# Reshaping a nanobody interface with an ArpU family phage transcriptional regulator

## The starting design

The starting design is a 123-residue nanobody modelled against a mostly helical surface of an ArpU family phage transcriptional regulator. All structures and binding effects here come from computation rather than measurement.

Target sequence: MVLFDVSKYEVPDPKSVDIEKTKYNVGVFLSAYLPARSRVGQPREPKVTSSFSLIPPSTANTNQGEAEEILIQNEEAKEEFDYLHNLFEKGFSVIQHPFKPEITTRRKRIFYDRYILGNSIYVTAQRLHISEDLVSQESTKSIIQFASALELLKFR

Starting nanobody: EVQLLESGGGEVQPGGSLRLSCAASGFTFSKSIMSWYRQAPGKQREWVSTILPGGTTVYAESVKGRFTISRDNAKNTLYLQMSSLRAEDTAVYYCARGTPGVRGLLGGDADVWGQGTLVTVKP

Residues are numbered sequentially along each chain, not by an antibody scheme.

The binder's CDR2 loop gathers around target Glu80, hydrogen bonding to it through Thr56 and the backbones of Gly54 and Gly55. In CDR3, Val102, Leu105 and Leu106 cover a hydrophobic patch that includes target Val28, Phe29, Leu87 and Leu152. CDR1 reaches target Glu79 and Tyr83.

Each candidate makes changes to the incumbent, the best binder so far, and is compared with it.

## Candidate 1: p.Lys31Arg and p.Val102Ile

Binder Lys31 in CDR1 forms a salt bridge with target Glu79, while Val102 in CDR3 nestles among target Phe29, Leu87, Leu150 and Leu152.

Predicted stability is essentially unchanged, and the starting design stays. Ile102 keeps the same partners, but Arg31 finds no steady one, and binder Ile33 and Glu61 lose their contacts with target Tyr83 and Tyr24, respectively. The salt bridge from position 31 appears dispensable.

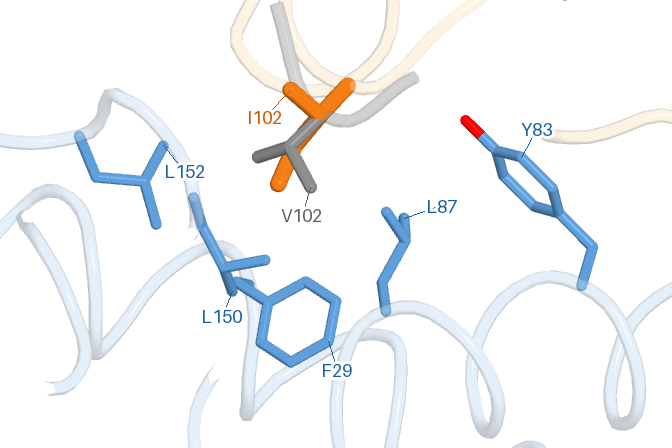
The p.Val102Ile change, old side chain gray and new orange, with target Phe29, Leu87, Leu150 and Leu152 in blue. The close-ups each come from a single predicted structure, whose polar contacts are dashed; the discussion ignores those that don't recur across predictions.

## Candidate 2: p.Gly101Asp and p.Leu106Lys

In CDR3, the Gly101 backbone hydrogen bonds to target Tyr83, and binder Leu106 lies against target Asn25, Val28 and Leu152.

This pair is predicted to destabilize the complex and is dropped. Asp101 preserves the backbone bond, but Lys106 loses target Val28. Placing charges beside a hydrophobic patch probably costs favorable interactions with water, though either change could be responsible.

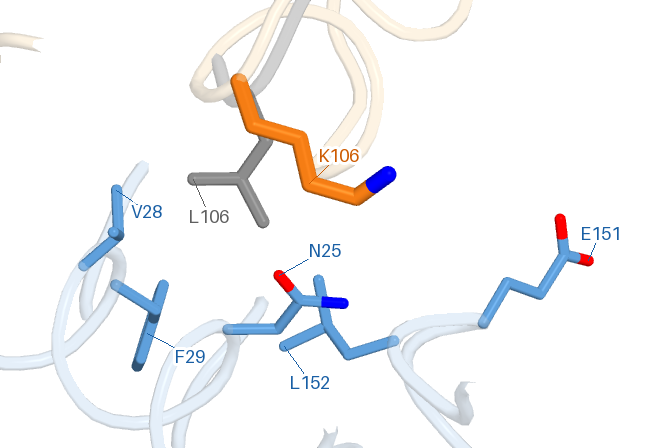
The p.Leu106Lys change beside target Asn25, Val28, Phe29 and Leu152.

## Candidate 3: p.Thr56Lys and p.Leu106Phe

Thr56 in CDR2 touches target Ala32 and hydrogen bonds to target Arg39 and Glu80. Binder Leu106 rests on target Asn25, Val28 and Leu152.

A large destabilization is predicted, so the incumbent stands. The candidate cannot be placed reliably on the target, leaving no new contacts to inspect. Lysine may be too long to reproduce threonine's close hydrogen bonds, or phenylalanine may crowd the patch.

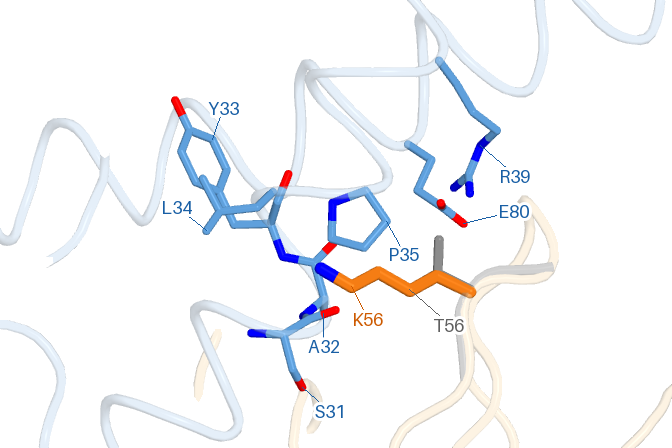
The p.Thr56Lys change laid onto the earlier design's pose, near target Ala32, Arg39 and Glu80.

## Candidate 4: p.Thr56Ser

This change removes a methyl group from binder Thr56, which contacts target Ala32, Arg39 and Glu80.

The complex is predicted to be about as stable as before, and threonine stays. Ser56 keeps those contacts and adds a backbone hydrogen bond to target Glu80. A small side chain with a hydroxyl seems sufficient here.

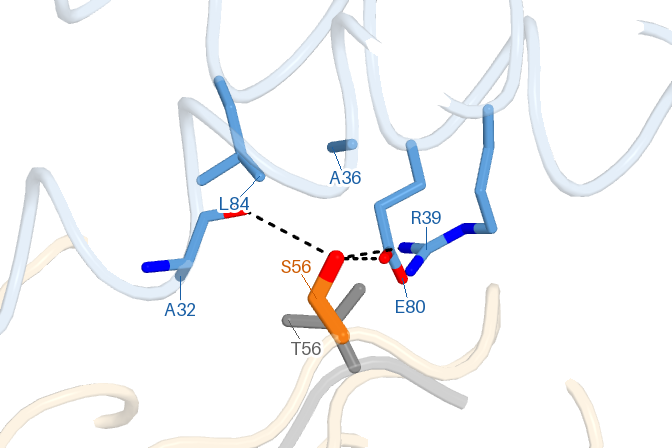
The p.Thr56Ser change with target Ala32, Arg39 and Glu80.

## Candidate 5: p.Pro53Ile

Pro53 in CDR2 only grazes target Glu80.

Isoleucine is predicted to stabilize the complex, and this candidate becomes the incumbent. Ile53 lies against target Glu79 and Glu80. Glutamate has methylene groups beneath its charged tip, so even an acidic surface offers nonpolar contact. That added packing plausibly explains the gain, although removing proline also frees the backbone.

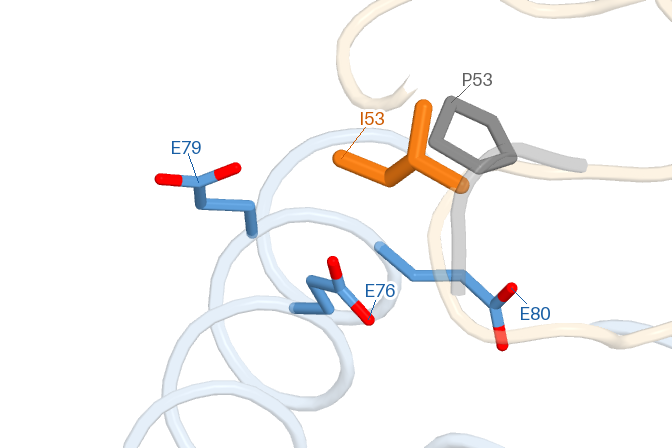
The p.Pro53Ile change beside target Glu76, Glu79 and Glu80.

## Candidate 6: p.Thr56Phe, p.Val58Leu, p.Pro100Phe and p.Asp109Asn

In CDR2, Thr56 contacts target Ala32, Arg39 and Glu80, while binder Val58 meets target Val28. In CDR3, Pro100 brushes target Tyr83, and binder Asp109 has no steady partner.

Together these changes are predicted to destabilize the complex severely, and none is kept. No dependable binding arrangement emerges. Exchanging the hydroxyl at position 56 for a bulky ring is a plausible cause, but the other changes cannot be excluded.

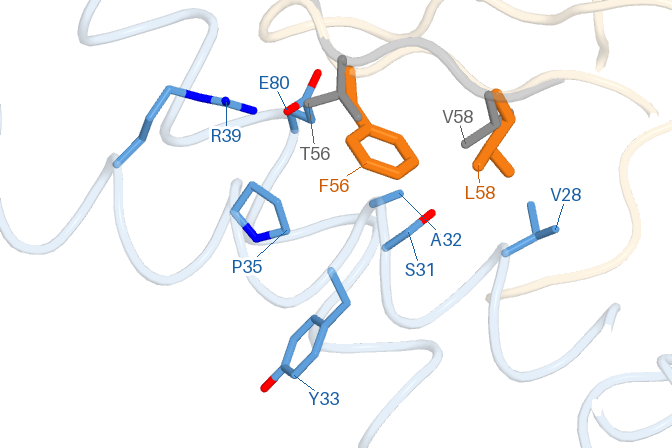
The p.Thr56Phe and p.Val58Leu changes laid onto the earlier pose, near target Val28, Ala32, Arg39 and Glu80.

## Candidate 7: p.Leu105Ile and p.Gly108Glu

Both positions lie in CDR3. Leu105 leans on target Phe29, whereas binder Gly108 makes no lasting contact.

The prediction is a more stable complex, and both changes join Ile53 in the incumbent. Ile105 now meets target Tyr83, and binder Glu108 forms a salt bridge with target Lys154. Binder Asn73 gains a hydrogen bond to target Glu76, while binder Tyr59 and Glu61 let go of target Tyr24. The new charge pair is an attractive explanation, but its effect cannot be separated from the repacking.

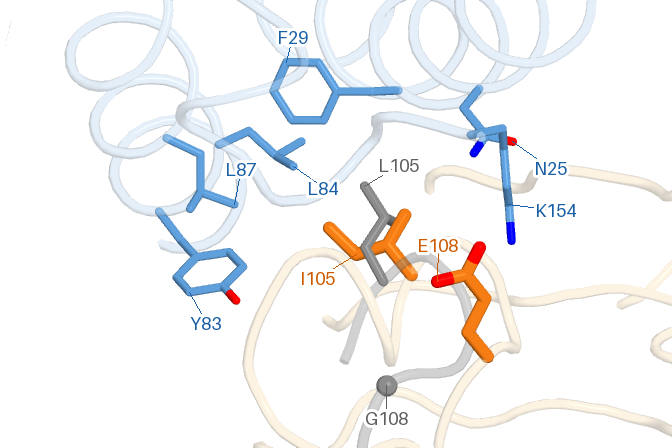
The p.Leu105Ile and p.Gly108Glu changes with target Phe29, Tyr83 and Lys154.

## Candidate 8: p.Ile53Ser, p.Thr99Arg, p.Val102Phe and p.Glu108Gly

Binder Ile53 lies against target Glu79 and Glu80. In CDR3, Thr99 has no steady partner, Val102 touches target Leu87 and Leu152, and binder Glu108 pairs with target Lys154.

The set is predicted to destabilize the complex greatly and is discarded. Ser53 scarcely reaches the target, Gly108 loses the salt bridge, and Arg99 finds no lasting contact. Phe102 does add target Phe29, a reminder that a residue can gain neighbors while the design declines. The lost packing and charge pair probably contribute.

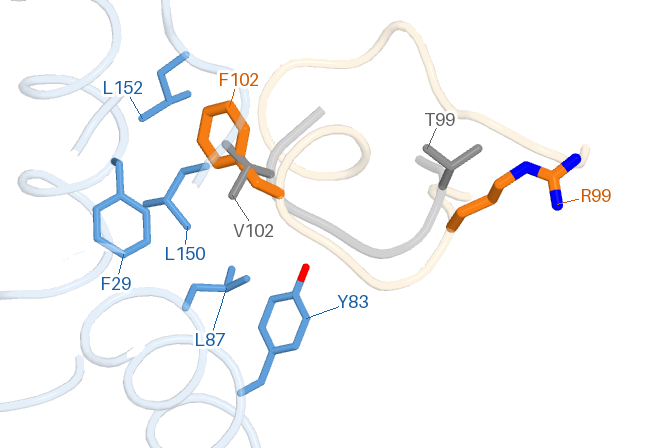
The p.Val102Phe and p.Thr99Arg changes with target Phe29, Tyr83, Leu87 and Leu152.

## Candidate 9: p.Leu52Asn, p.Ile53Ser, p.Pro100Phe and p.Leu106Gln

In CDR2, Leu52 sits against target Glu80 and Leu84, and binder Ile53 against target Glu79 and Glu80. In CDR3, Pro100 skims target Tyr83, while binder Leu106 covers target Asn25, Val28 and Leu152.

Predicted stability falls sharply, and the incumbent remains. The candidate has no trustworthy placement. Making several aliphatic side chains polar likely weakens packing in both loops, although the ring at position 100 may also interfere.

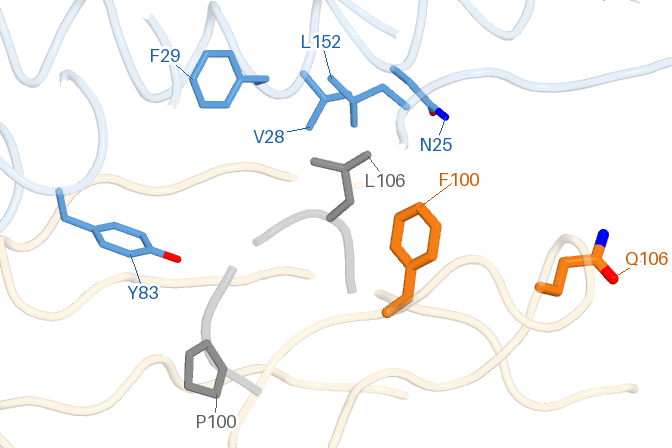
The p.Leu106Gln and p.Pro100Phe changes laid onto the earlier pose, near target Val28, Phe29, Tyr83 and Leu152.

## Candidate 10: p.Pro100Gly and p.Leu106Val

Both changes shrink CDR3 residues: Pro100, at the edge of target Tyr83, and binder Leu106, against target Asn25, Val28 and Leu152.

They are predicted neither to stabilize nor to destabilize the complex appreciably, so the incumbent holds. Gly100 remains peripheral, and Val106 trades target Asn25 for target Phe29. Framework Trp47 gains contact with target Val28, and binder Val58 with target Ser31. The patch seems to accept a shorter aliphatic residue.

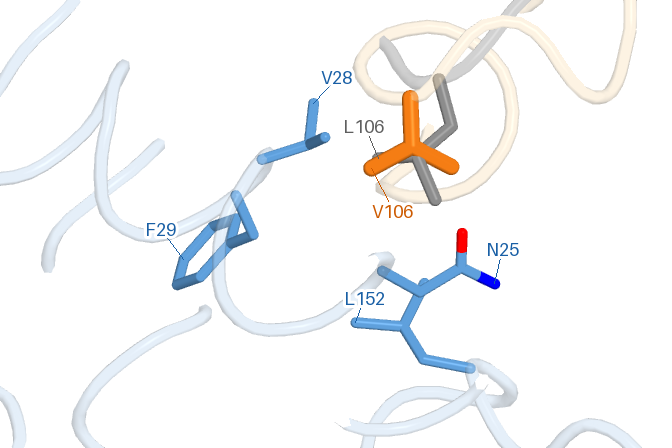
The p.Leu106Val change among target Asn25, Val28, Phe29 and Leu152.

## Candidate 11: p.Ile33Met

In the incumbent, Ile33 of CDR1 has no persistent contact with the target.

The change is predicted to be roughly neutral and is not adopted. The longer Met33 reaches target Tyr83, but this contact brings no evident benefit, perhaps because ordering a flexible side chain has a cost.

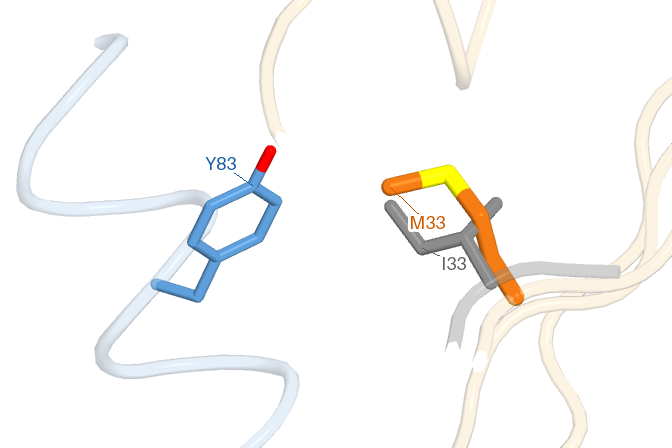
The p.Ile33Met change beside target Tyr83.

## Candidate 12: p.Ile53Pro and p.Val58Leu

Within CDR2, Ile53 contacts target Glu79 and Glu80, and binder Val58 rests on target Val28 and Ala32.

Destabilization is predicted, and neither change is retained. Pro53 makes only glancing contact with target Glu80, and binder Asn73 loses its hydrogen bond to target Glu76. Leu58 keeps valine's partners. A loss of packing at position 53 would agree with candidate 5, but the larger leucine may contribute.

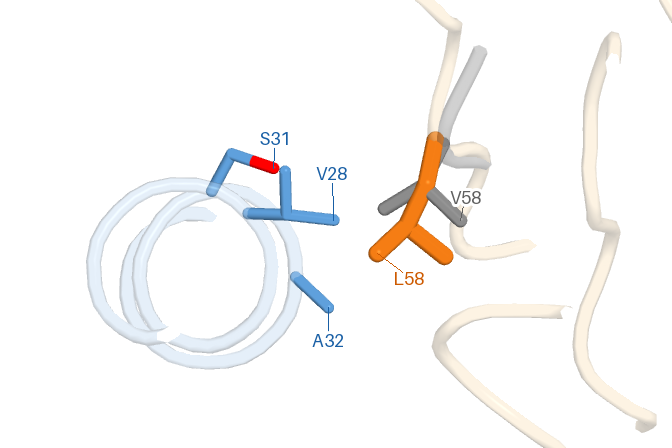
The p.Val58Leu change near target Val28, Ser31 and Ala32.

## Candidate 13: p.Ile53Pro and p.Val102Ile

Binder Ile53, against target Glu79 and Glu80, again becomes proline. Here the accompanying change is at binder Val102, which touches target Leu87 and Leu152.

The computed stability hardly moves, leaving the incumbent in place. Pro53 again has little contact, and the binder's Asn73 hydrogen bond disappears. Ile102 meets target Phe29, Leu150 and Leu152, while binder Leu106 shifts from target Leu152 to target Phe29. This repacking may offset the proline, or Leu58 may account for part of the previous loss. The contacts do not settle the matter.

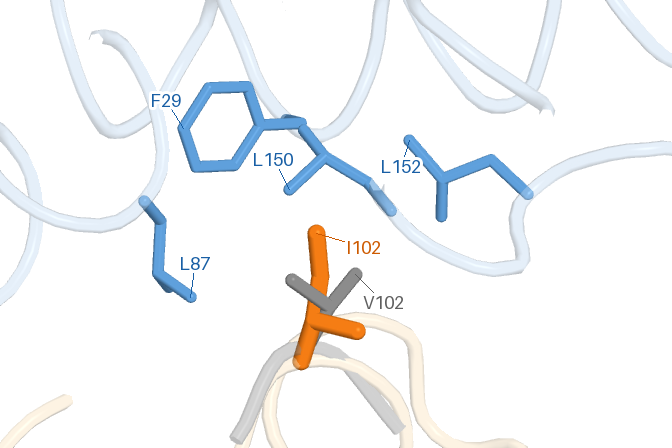
The p.Val102Ile change among target Phe29, Leu87, Leu150 and Leu152.

## Candidate 14: p.Ile33Met, p.Gly54Arg, p.Pro100Gly and p.Leu106Val

Binder Ile33 has no steady partner, and Gly54 in CDR2 hydrogen bonds through its backbone to target Glu80. Binder Pro100 grazes target Tyr83, while binder Leu106 touches target Asn25, Val28 and Leu152.

This combination is predicted to stabilize the complex, and all four changes are carried forward. Arg54 keeps the backbone bond, lies along target Glu76 and Glu80, and forms a salt bridge with target Glu79, which binder Lys31 gives up. Met33 and Gly100 only brush target Tyr83, and binder Val106 covers target Val28, Phe29 and Leu152. Binder Ile53 exchanges its packing for a backbone bond to target Glu80.

Arginine suits this acidic stretch, and the other changes are about neutral in candidates 10 and 11. That suggests a role for Arg54, but it is not tested alone, and the changes may act together.

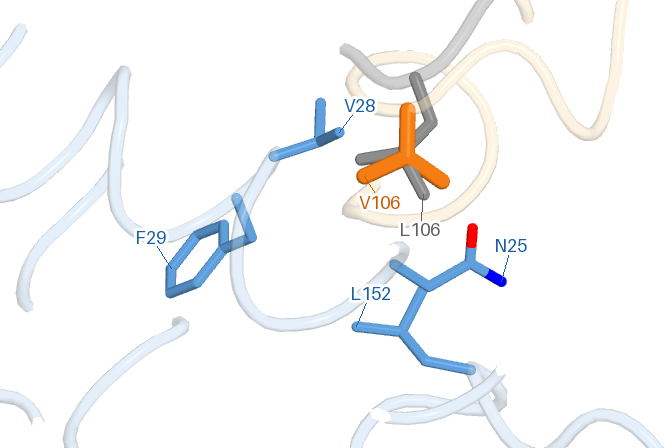
The p.Leu106Val change with target Asn25, Val28, Phe29 and Leu152.

## Candidate 15: p.Val58Tyr

Val58 in CDR2 fits against target Val28 and Ala32, a helical turn apart.

Tyrosine alone is predicted to destabilize the complex drastically, so valine stays. No reliable bound structure results. The ring probably needs more room than this close approach to the helix allows.

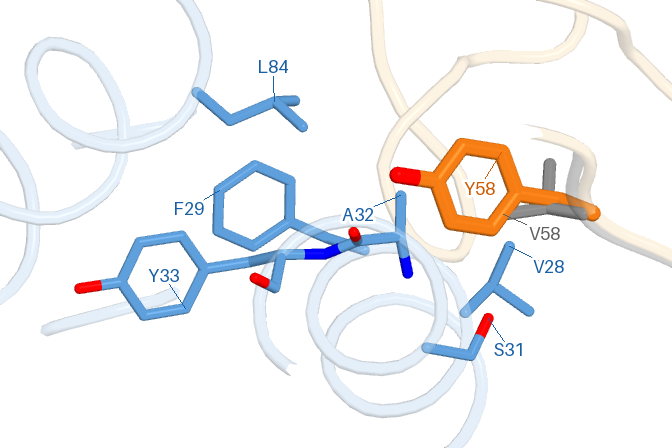
The p.Val58Tyr change laid onto the earlier pose, near target Val28, Ser31 and Ala32.

## Candidate 16: p.Leu52Lys and p.Gly55Lys

In CDR2, Leu52 contacts target Glu80 and Leu84, and the backbone of binder Gly55 hydrogen bonds to target Glu80.

The complex is predicted to be far less stable, and both lysines are rejected. How this candidate would sit remains uncertain. Despite the nearby acids, Lys52 might bury a charge against target Leu84, and a side chain at position 55 might distort the loop.

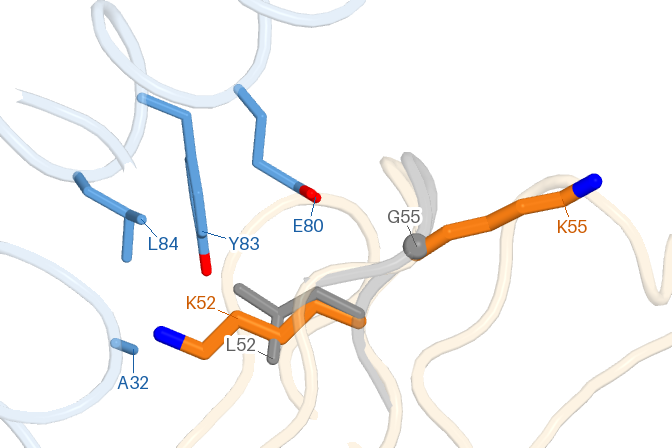
The p.Leu52Lys and p.Gly55Lys changes laid onto the earlier pose, near target Glu80, Tyr83 and Leu84.

## The final design

Candidate 14 is the best overall, with a complex predicted to be far more stable than the starting one. It carries p.Ile33Met, p.Pro53Ile, p.Gly54Arg, p.Pro100Gly, p.Leu105Ile, p.Leu106Val and p.Gly108Glu.

Final nanobody: EVQLLESGGGEVQPGGSLRLSCAASGFTFSKSMMSWYRQAPGKQREWVSTILIRGTTVYAESVKGRFTISRDNAKNTLYLQMSSLRAEDTAVYYCARGTGGVRGIVGEDADVWGQGTLVTVKP

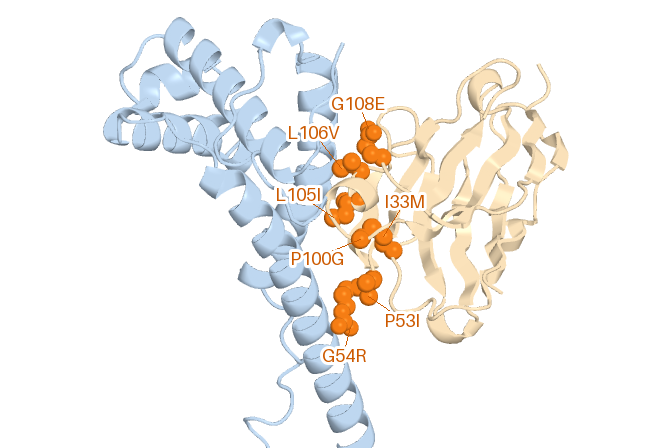
The whole final complex, target pale blue and binder pale orange, with side chains that differ from the start as orange spheres.

## What this target wants from a binder

The predictions favor a CDR2 that holds target Glu80 through the backbone of binder positions 53 to 55, with a small hydroxyl residue, threonine or serine, at 56. Binder Leu52 and a compact Val58 supply the flanking nonpolar contacts, and isoleucine is favored over proline at 53 when changed alone.

In CDR3, they favor aliphatic side chains at 102, 105 and 106 over the patch around target Phe29 and Leu152. Binder Gly101 and Arg103 add hydrogen bonds to target Tyr83 and Glu151, respectively. The best design also pairs binder Arg54 with target Glu79 and binder Glu108 with target Lys154, though each arrives alongside other changes.

The clearest thing to avoid is a large ring such as tyrosine at 58. On the less certain evidence of combined changes, the predictions also disfavor long or bulky residues at 56, polar or charged ones at 52 and 106, and lysine at 55. Complementary charge appears useful only where it leaves the close packing and backbone hydrogen bonds intact.